# Sequence changes in a minibinder against YqeC

The starting design was a 64-residue minibinder modelled against the putative selenium-dependent hydroxylase accessory protein YqeC, which it met with two helices and the loops and strand between them.

Target sequence: MNEAQSWRQTLGLSAREHIALVGGGGKTTTLWSVAKELATSAGDRGTIATSTTKAGAPPAGVPLVIWNADAGYGQLAEDVSAAARSTSLVAVGSGVRNDRLQAVNPPVLDQLFSQDAAHVVNEADGARMKPFKAPAHHEPVLARSTTFAIIVLGRDAMRSPIDDDHLHRAELIAQLAGASLGSELSASHVAAIVATYISKIKCQAAAARIALLINKLDDGPDEESERVVRAVSHLPLDRIAGACQLTMEARLWRLR

Starting binder sequence: MLTKEEKIKKLWDAYMAYVEKFPNDPKAASVGFPDGYVDLDGLEDLDDATLDAAYEYIEEKLKE

Backbone model:
């Protein structure tokens, strides 16, 4: 286990990535932290932050480009290029409704990654602000060109009761993990959910590398995070990482 | 009669089949009804009639 200085180092990111974030809460913070780092790379054509789920508005200073199917991919490319001239980080969505960025569908992401941007970072499912969840049948929503997926687990999910007050889609968690509603979420339950995410990710983007990110490690890695690492050690994850989200700059650990 | 969960599953599978068949068509990003858009994030918020209509729309497009 090593503390690292960057997302690239911690996750083993290549020079060009299309990243999907799935799982529990903290995905939005992770998305912007990763996207900001990727945007500082030399020779970038811009990094695009986007979402296949409804999301919060982009941070101040990040231009927003709106996908419009009637205008088509040519107009999208022009709008992204224009926005990228002023900043190296651009947000893309299909509109704004009730102060929320509206999602785009996967083919938009494939177009952006193939033609318009150096990197794409996508928030690929919602968690209703809960620290962990199970994926419904229609979740996550990944594009075929996804090269890397990050499964996010909030540390505060561990030992939480398996119910809708603490976790998202608790009945599905119980079903997938073979657990009772109301019992405490354990590392073995997390492993069952992570296995489900890996399967769904590989079905949608067969070549994607996959990491588990244990977020909210305020005091660094602990016994419970180590139980999770052991429980998922048999799964085909390319990386297991930790992060502390309480700072403007994340503290990062390569946990395996 | 299909449950809502079963309708969502069928619609999702049909949409993914459509995107697979037409990966470079910009209309794949907008396939749906009546405006040609399927909001994949909002599937659980749709009523049964809307789910059925979206499914029928995508199935018709798959036959083209």
């Amino acid at each position: 286990m090593n503390e690292a200085q960057s997302w690239r180092q911690t996750l083993g990111l290549s020079a060009r990535e299309h990243i999907a974030l799935v799982g529990g809460g903290g995905k939005t913070t992770t998305l912007w932290s990763v996207a900001k780092e990727l945007a500082t790379s030399a020779g970038d054509r811009g990094t695009i932050a986007t979402s296949t789920t409804k999301a919060g508005a982009p941070p101040a200073g990040v231009p927003l480009v709106i996908w419009n199917a009637d205008a088509g991919y040519g107009q999208l490319a022009e709008d992204v290029s224009a926005a990228a001239r002023s900043t190296s980080l651009v947000a893309v969505g299909s509109g704004v409704r009730n102060d929320r960025l509206q999602a785009v569908n996967p083919p938009v992401l494939d177009q952006l990654f193939s033609q318009d941007a150096a990197h794409v970072v996508n928030e690929a499912d919602g968690a209703r602000m809960k620290p962990f969840k199970a994926p419904a049948h229609h979740e996550p929503v990944l594009a075929r060109s996804t090269t890397f997926a990050i499964i996010v687990l909030g540390r505060d999910a561990m030992r939480s009761p398996i119910d809708d007050d603490h976790l998202h889609r608790a009945e599905l968690i119980a079903q997938l993990a073979g657990a009772s509603l109301g019992s405490e979420l354990s590392a073995s339950h997390v492993a069952a959910i992570v296995a489900t995410y890996i399967s769904k990710i590989k079905c949608q983007a067969a070549a994607a590398r996959i990491a588990l990110l244990i977020n909210k490690l305020d005091d660094g890695p602990d016994e419970e995070s180590e139980r999770v690492v052991r429980a998922v050690s048999h799964l085909p994850l390319d990386r297991i990482a930790g992060a502390c989200q309480l700072t403007m700059e994340a503290r990062l650990w390569r946990l395996r | 009669m299909l449950t809502k969960e079963e309708k969502i599953k069928k619609l999702w599978d049909a949409y993914m089949a459509y995107v697979e068949k037409f990966p470079n068509d910009p209309k794949a990003a907008s396939v749906g009804f009546p405006d040609g858009y399927v909001d994949l994030d909002g599937l659980e918020d749709l009523d049964d009639a809307t789910l059925d209509a979206a499914y029928e729309y995508i199935e018709e497009k798959l036959k083209e």

The binder's first helix lay across target His137, His138 and Val141 and reached Pro106 and Pro107. Its middle segment gathered around target Asn105, while its second helix presented acidic side chains to target Thr53 and Arg169. All structures and binding effects described here came from computation rather than measurement. Each candidate was compared with its parent sequence, the best design up to that point.

## 1. Glu20Ala

In our computational screen, Glu20Ala was predicted to strengthen binding. Glu20, in the binder's first helix, had formed a salt bridge with target Arg144, which alanine only grazed. The contacts did not explain the gain, although alanine's preference for helices may have contributed. The mutation was carried forward.

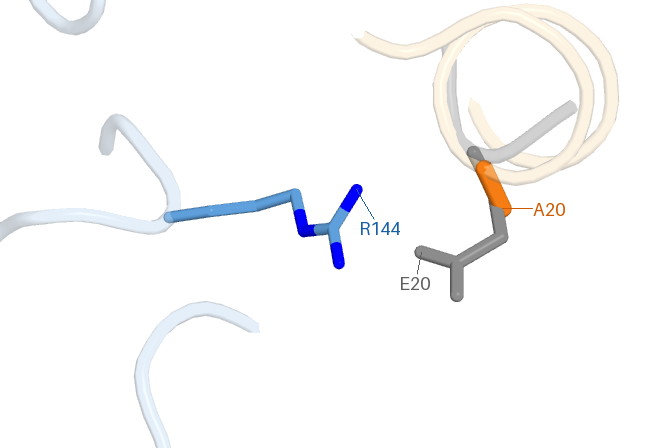
Glu20Ala beside target Arg144, with the old side chain in gray, the new one in orange and target residues in blue. The close-ups each come from a single predicted structure, whose polar contacts are dashed; the text follows the consensus of the predictions, so the two can differ.

## 2. Tyr37Arg, Leu40Ser and Glu44Ala

With Tyr37Arg, Leu40Ser and Glu44Ala, binding was expected to stay level with the parent sequence. On the binder's second strand, Arg37 hydrogen-bonded to target Gln102 but approached the like-charged Arg97. Binder loop residue Ser40 traded leucine's packing for a hydrogen bond to target Glu139, and binder Ala44 gave up target His138 and Arg169. Gains and losses may have cancelled, and none of the mutations was kept.

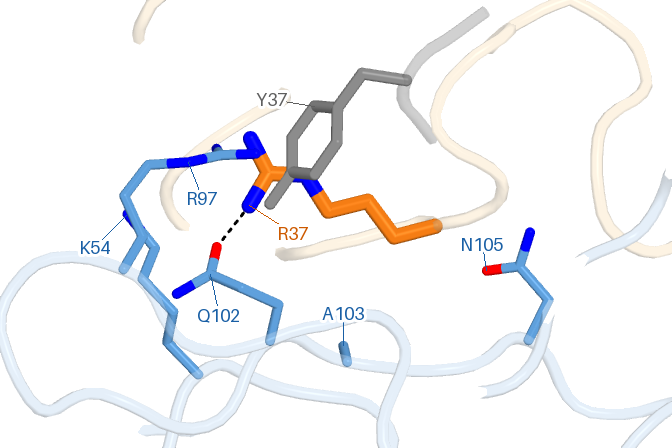
Tyr37Arg, with the old binder overlaid on the new pose, near target Lys54, Arg97, Gln102, Ala103 and Asn105.

## 3. Glu44Arg

For Glu44Arg, predicted affinity worsened sharply. Glu44, in the binder's second helix, had rested against target His138 and paired with Arg169. The variant could not be placed reliably on the target. Repulsion from target Arg169 was a plausible cause, since neutral alanine had been tolerated in the preceding combination. Glu44 was retained.

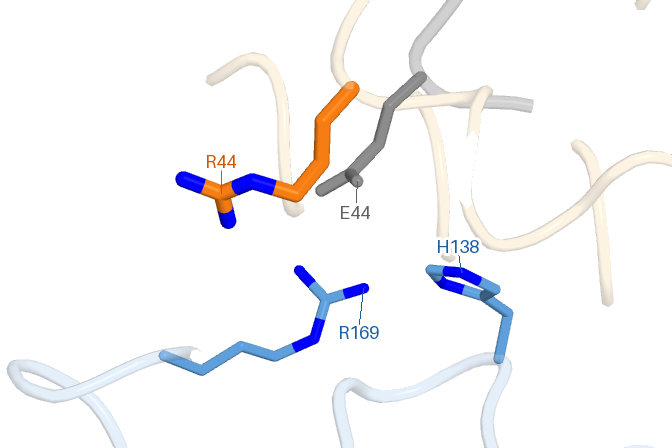
Glu44Arg with target His138 and Arg169.

## 4. Val19Ile

The modelled complex bearing Val19Ile was likely tighter than that of the parent sequence. Valine in the binder's first helix had contacted target Pro107, whereas isoleucine also reached Pro106. The extra carbon probably covered these nonpolar rings more fully. Ile19 was adopted.

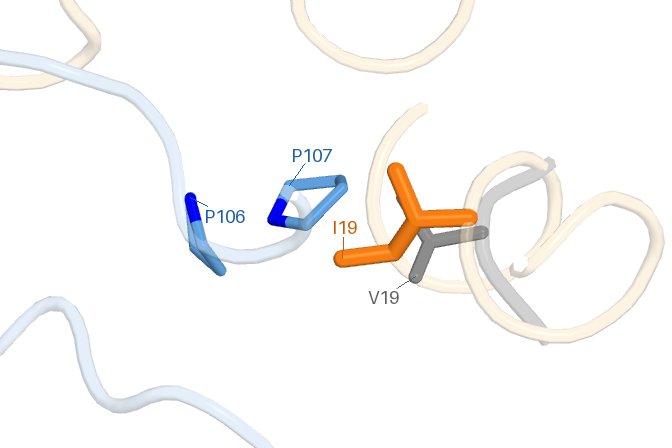
Val19Ile beside target Pro106 and Pro107.

## 5. Trp12Phe and Asp39Ile

Together, Trp12Phe and Asp39Ile were predicted to strengthen binding. In the binder's first helix, the smaller ring kept target His138 but relinquished His137 and Val141. Binder loop position 39 made only glancing contacts before and after. Elsewhere, binder Met16 gained packing against target Gln204, and binder Glu44 a hydrogen bond to target His138. The benefit may thus have been indirect and could not be assigned to either mutation. Both were kept.

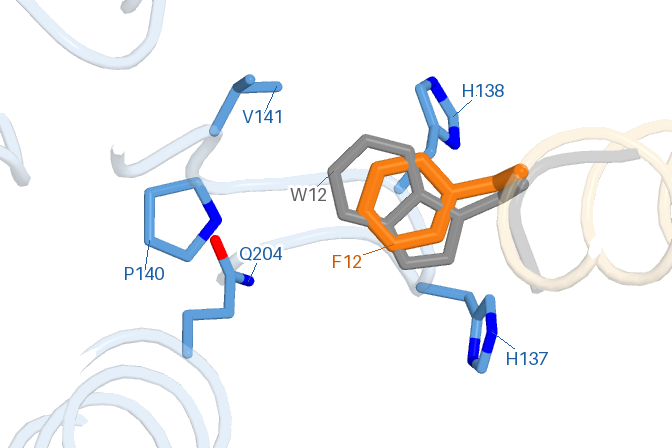
Trp12Phe among target His137, His138, Pro140, Val141 and Gln204.

## 6. Asp13His

With Asp13His, binding was expected to decrease relative to the parent sequence. Either side chain, projecting from the binder's first helix, touched and hydrogen-bonded to target His137, so local contacts did not explain the decline. More distant losses may have mattered, including the salt bridge from binder Asp41 to target Lys54. Asp13 remained.

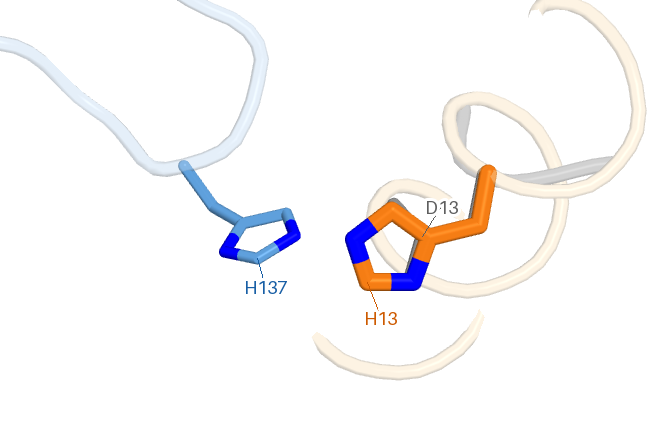
Asp13His beside target His137.

## 7. Ala29Val

For Ala29Val, computed affinity worsened. Alanine in this binder loop had packed against target Trp67 and Pro107, and valine added Asn105 and Val108. However, binder Glu44 lost its hydrogen bond to target His138. The branched side chain may have been too bulky to let the rest of the binder settle. It was discarded.

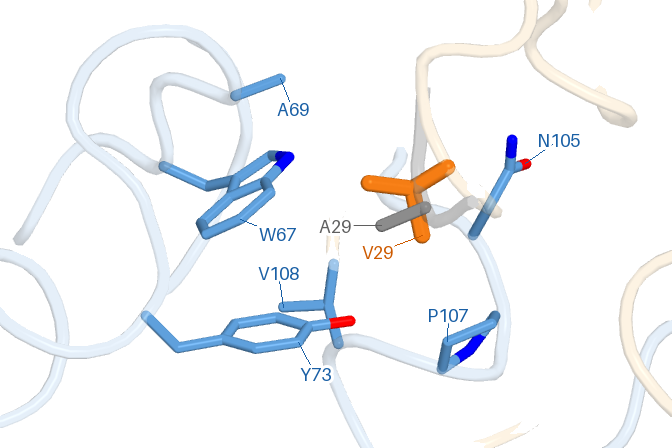
Ala29Val among target Trp67, Ala69, Tyr73, Asn105, Pro107 and Val108.

## 8. Lys9Ser and Val38Phe

The modelled complex bearing Lys9Ser and Val38Phe was likely about as tight as that of the parent sequence. Position 9, in the binder's first helix, still touched target His137. Binder strand position 38 still hydrogen-bonded to target Asn105 through its backbone, which may explain the tolerance for another side chain. Neither mutation was adopted.

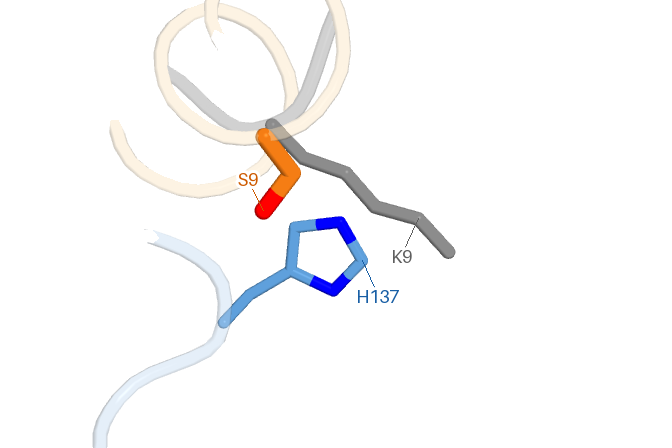
Lys9Ser beside target His137.

## 9. Tyr15His and Ala29Arg

In the screen, Tyr15His with Ala29Arg was predicted to weaken binding greatly. Tyr15, in the binder's first helix, had hydrogen-bonded to target Asn105, and binder Ala29 had sat against target Trp67 and Pro107. No dependable binding arrangement emerged for the variant. Crowding by arginine would fit the Ala29Val result, but the mutations were not separated. Both were dropped.

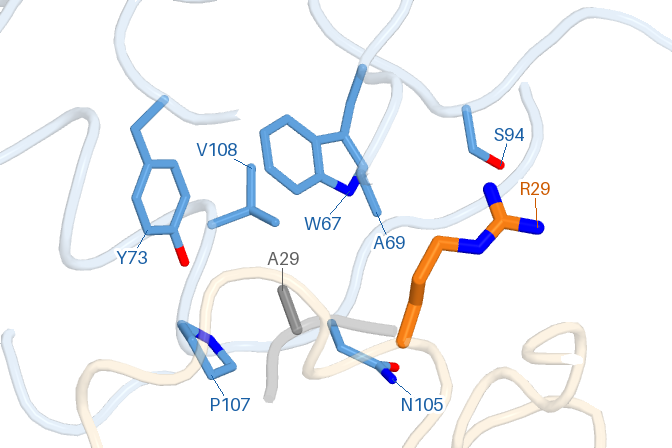
Ala29Arg with nearby target residues, including Trp67, Tyr73, Asn105 and Pro107.

## 10. Asp41Lys

With Asp41Lys, binding was expected to fall below that of the parent sequence. Asp41, in the binder's second helix, had hydrogen-bonded to target Thr53 and the Lys54 backbone, and formed a salt bridge with that lysine. The replacement kept only packing against Thr53, presumably because an amine cannot supply a carboxylate's charge or hydrogen-bond acceptors. It was rejected.

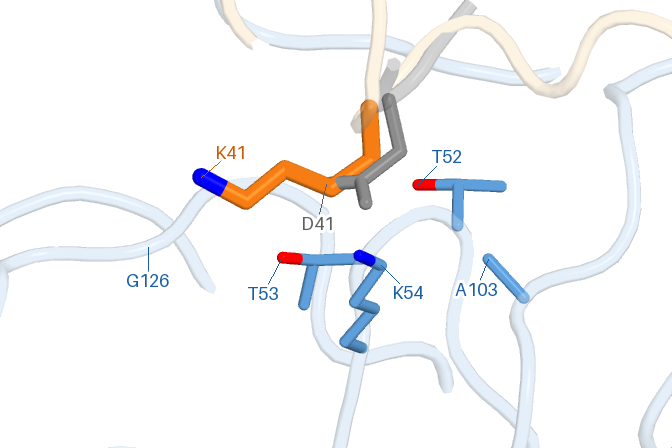
Asp41Lys near target Thr52, Thr53, Lys54, Ala103 and Gly126.

## 11. Phe12Ile and Asn24Val

For Phe12Ile with Asn24Val, predicted affinity worsened markedly. Binder Ile12 kept target His138 and added Val141, while binder loop position 24, previously without a stable contact, brushed target Tyr73. The binder shifted, losing the hydrogen bond from its Asp13 to target His137 and packing by its Tyr15 and Met16. An aromatic ring at position 12 may have helped seat the first helix, although Asn24Val could also have contributed. Neither was kept.

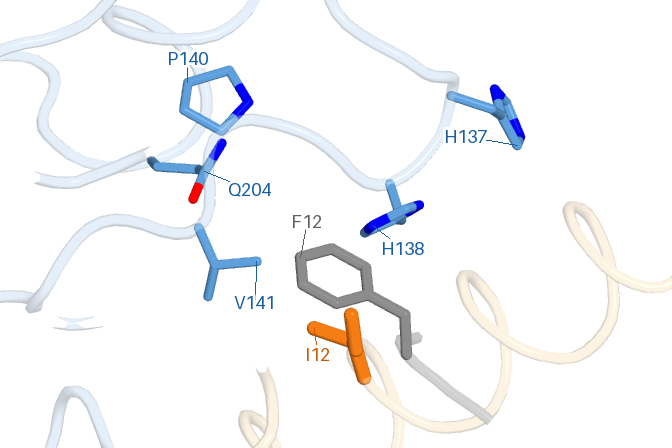
Phe12Ile among target His137, His138, Pro140, Val141 and Gln204.

## 12. Asp41Glu

The modelled complex bearing Asp41Glu was likely looser than that of the parent sequence. Glutamate lay against target Thr53, Lys54 and Ala103 but lacked aspartate's hydrogen bonds and salt bridge. Alongside Asp41Lys, this suggested that the site required a short reach as well as negative charge. Asp41 stayed.

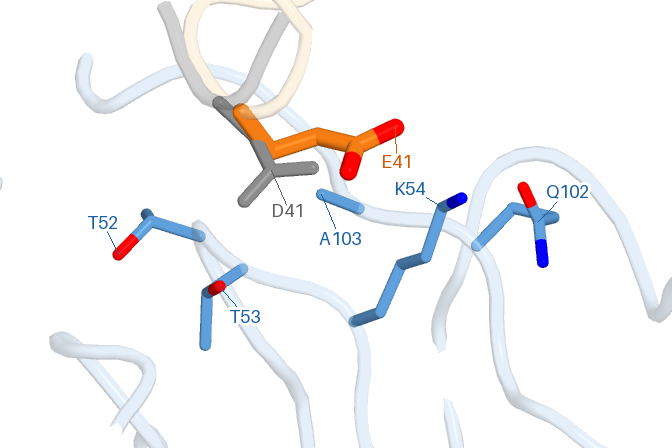
Asp41Glu near target Thr52, Thr53, Lys54, Gln102 and Ala103.

## 13. Ile39Met

Ile39Met was predicted to leave binding essentially unchanged. Isoleucine in this binder loop had skimmed target Ala103 and Asn105, whereas methionine packed against both and Val104. The cost of ordering a flexible side chain may have offset the added contact. The parent sequence stood.

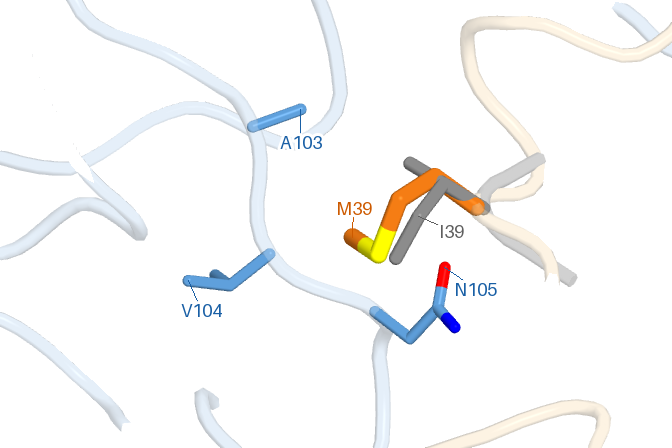
Ile39Met beside target Ala103, Val104 and Asn105.

## 14. Pro26Leu, Leu40Gly and Glu64Gln

With Pro26Leu, Leu40Gly and Glu64Gln, binding was expected to increase relative to the parent sequence. Binder loop residue Pro26 had touched target Tyr73. Leucine extended this to target Trp67, Pro107, Val108 and Gln111, and its backbone hydrogen-bonded to Asn105. Binder Gly40 lost leucine's packing and backbone hydrogen bond, while the binder's terminal position 64 remained outside the interface.

The binder shifted, and its Tyr15 released target Asn105. Covering the largely hydrophobic patch plausibly outweighed the losses, but no mutation was tested alone. All three were carried forward.

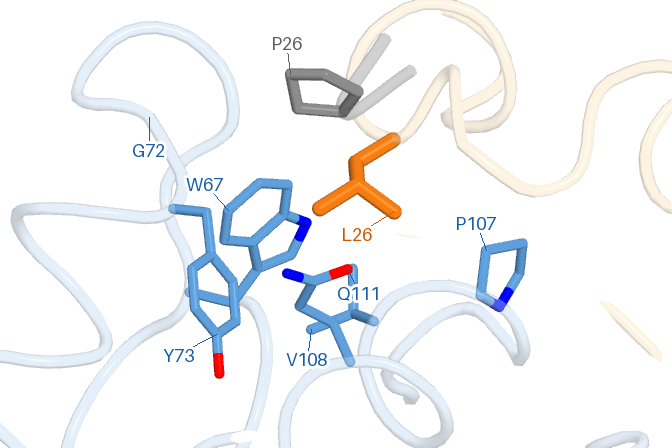
Pro26Leu among target Trp67, Gly72, Tyr73, Pro107, Val108 and Gln111.

## 15. Phe33Arg

For Phe33Arg, computed affinity improved. Phenylalanine on the binder's first strand had made no lasting target contact, whereas arginine lay against target Arg97 despite their shared charge. Binder Ala28 gained a backbone hydrogen bond to target Asn105, and binder Tyr37 moved from target Ala103 and Val104 to Trp67 and Ser94. These adjustments may have outweighed the repulsion. The mutation was kept.

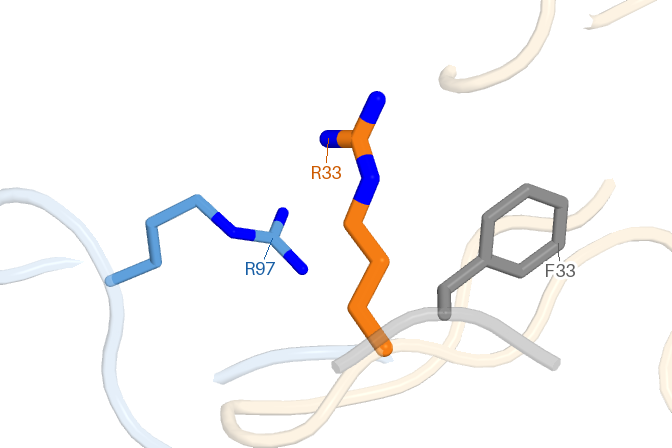
Phe33Arg beside target Arg97.

## Final design and target preferences

The best design combined Trp12Phe, Val19Ile, Glu20Ala, Pro26Leu, Phe33Arg, Asp39Ile, Leu40Gly and Glu64Gln. It was predicted to bind far better than the starting design, with a confidently modelled interface.

Final binder sequence: MLTKEEKIKKLFDAYMAYIAKFPNDLKAASVGRPDGYVIGDGLEDLDDATLDAAYEYIEEKLKQ

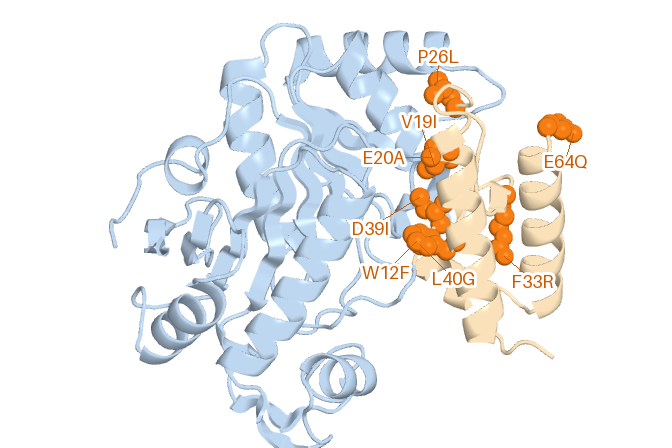
The final complex, with the target in pale blue, the binder in pale orange and side chains that differ from the start as orange spheres.

The predictions favored nonpolar coverage of the target surface around Trp67, Tyr73, Pro106 and Pro107, supplied by binder Ile19 and probably Leu26. Against target His137 and His138, they favored binder Asp13 and, less certainly, an aromatic ring at position 12. Binder backbone hydrogen bonds engaged target Asn105 in both the starting and final designs.

The target's basic residues generally suited acidic partners. In the final model, binder Glu44 paired with target Arg128 and Arg169, binder Asp45 with target Lys54, and binder Asp35 with target Arg97, perhaps helping to accommodate binder Arg33. Binder position 20 was an exception, favoring alanine over a salt bridge, while position 41 favored the short aspartate beside target Thr53.

On the binder, the predictions argued against positive charge at positions 41 and 44, a longer acid at 41, histidine at 13 and added bulk at 29. Extra contact alone did not reliably improve predicted binding.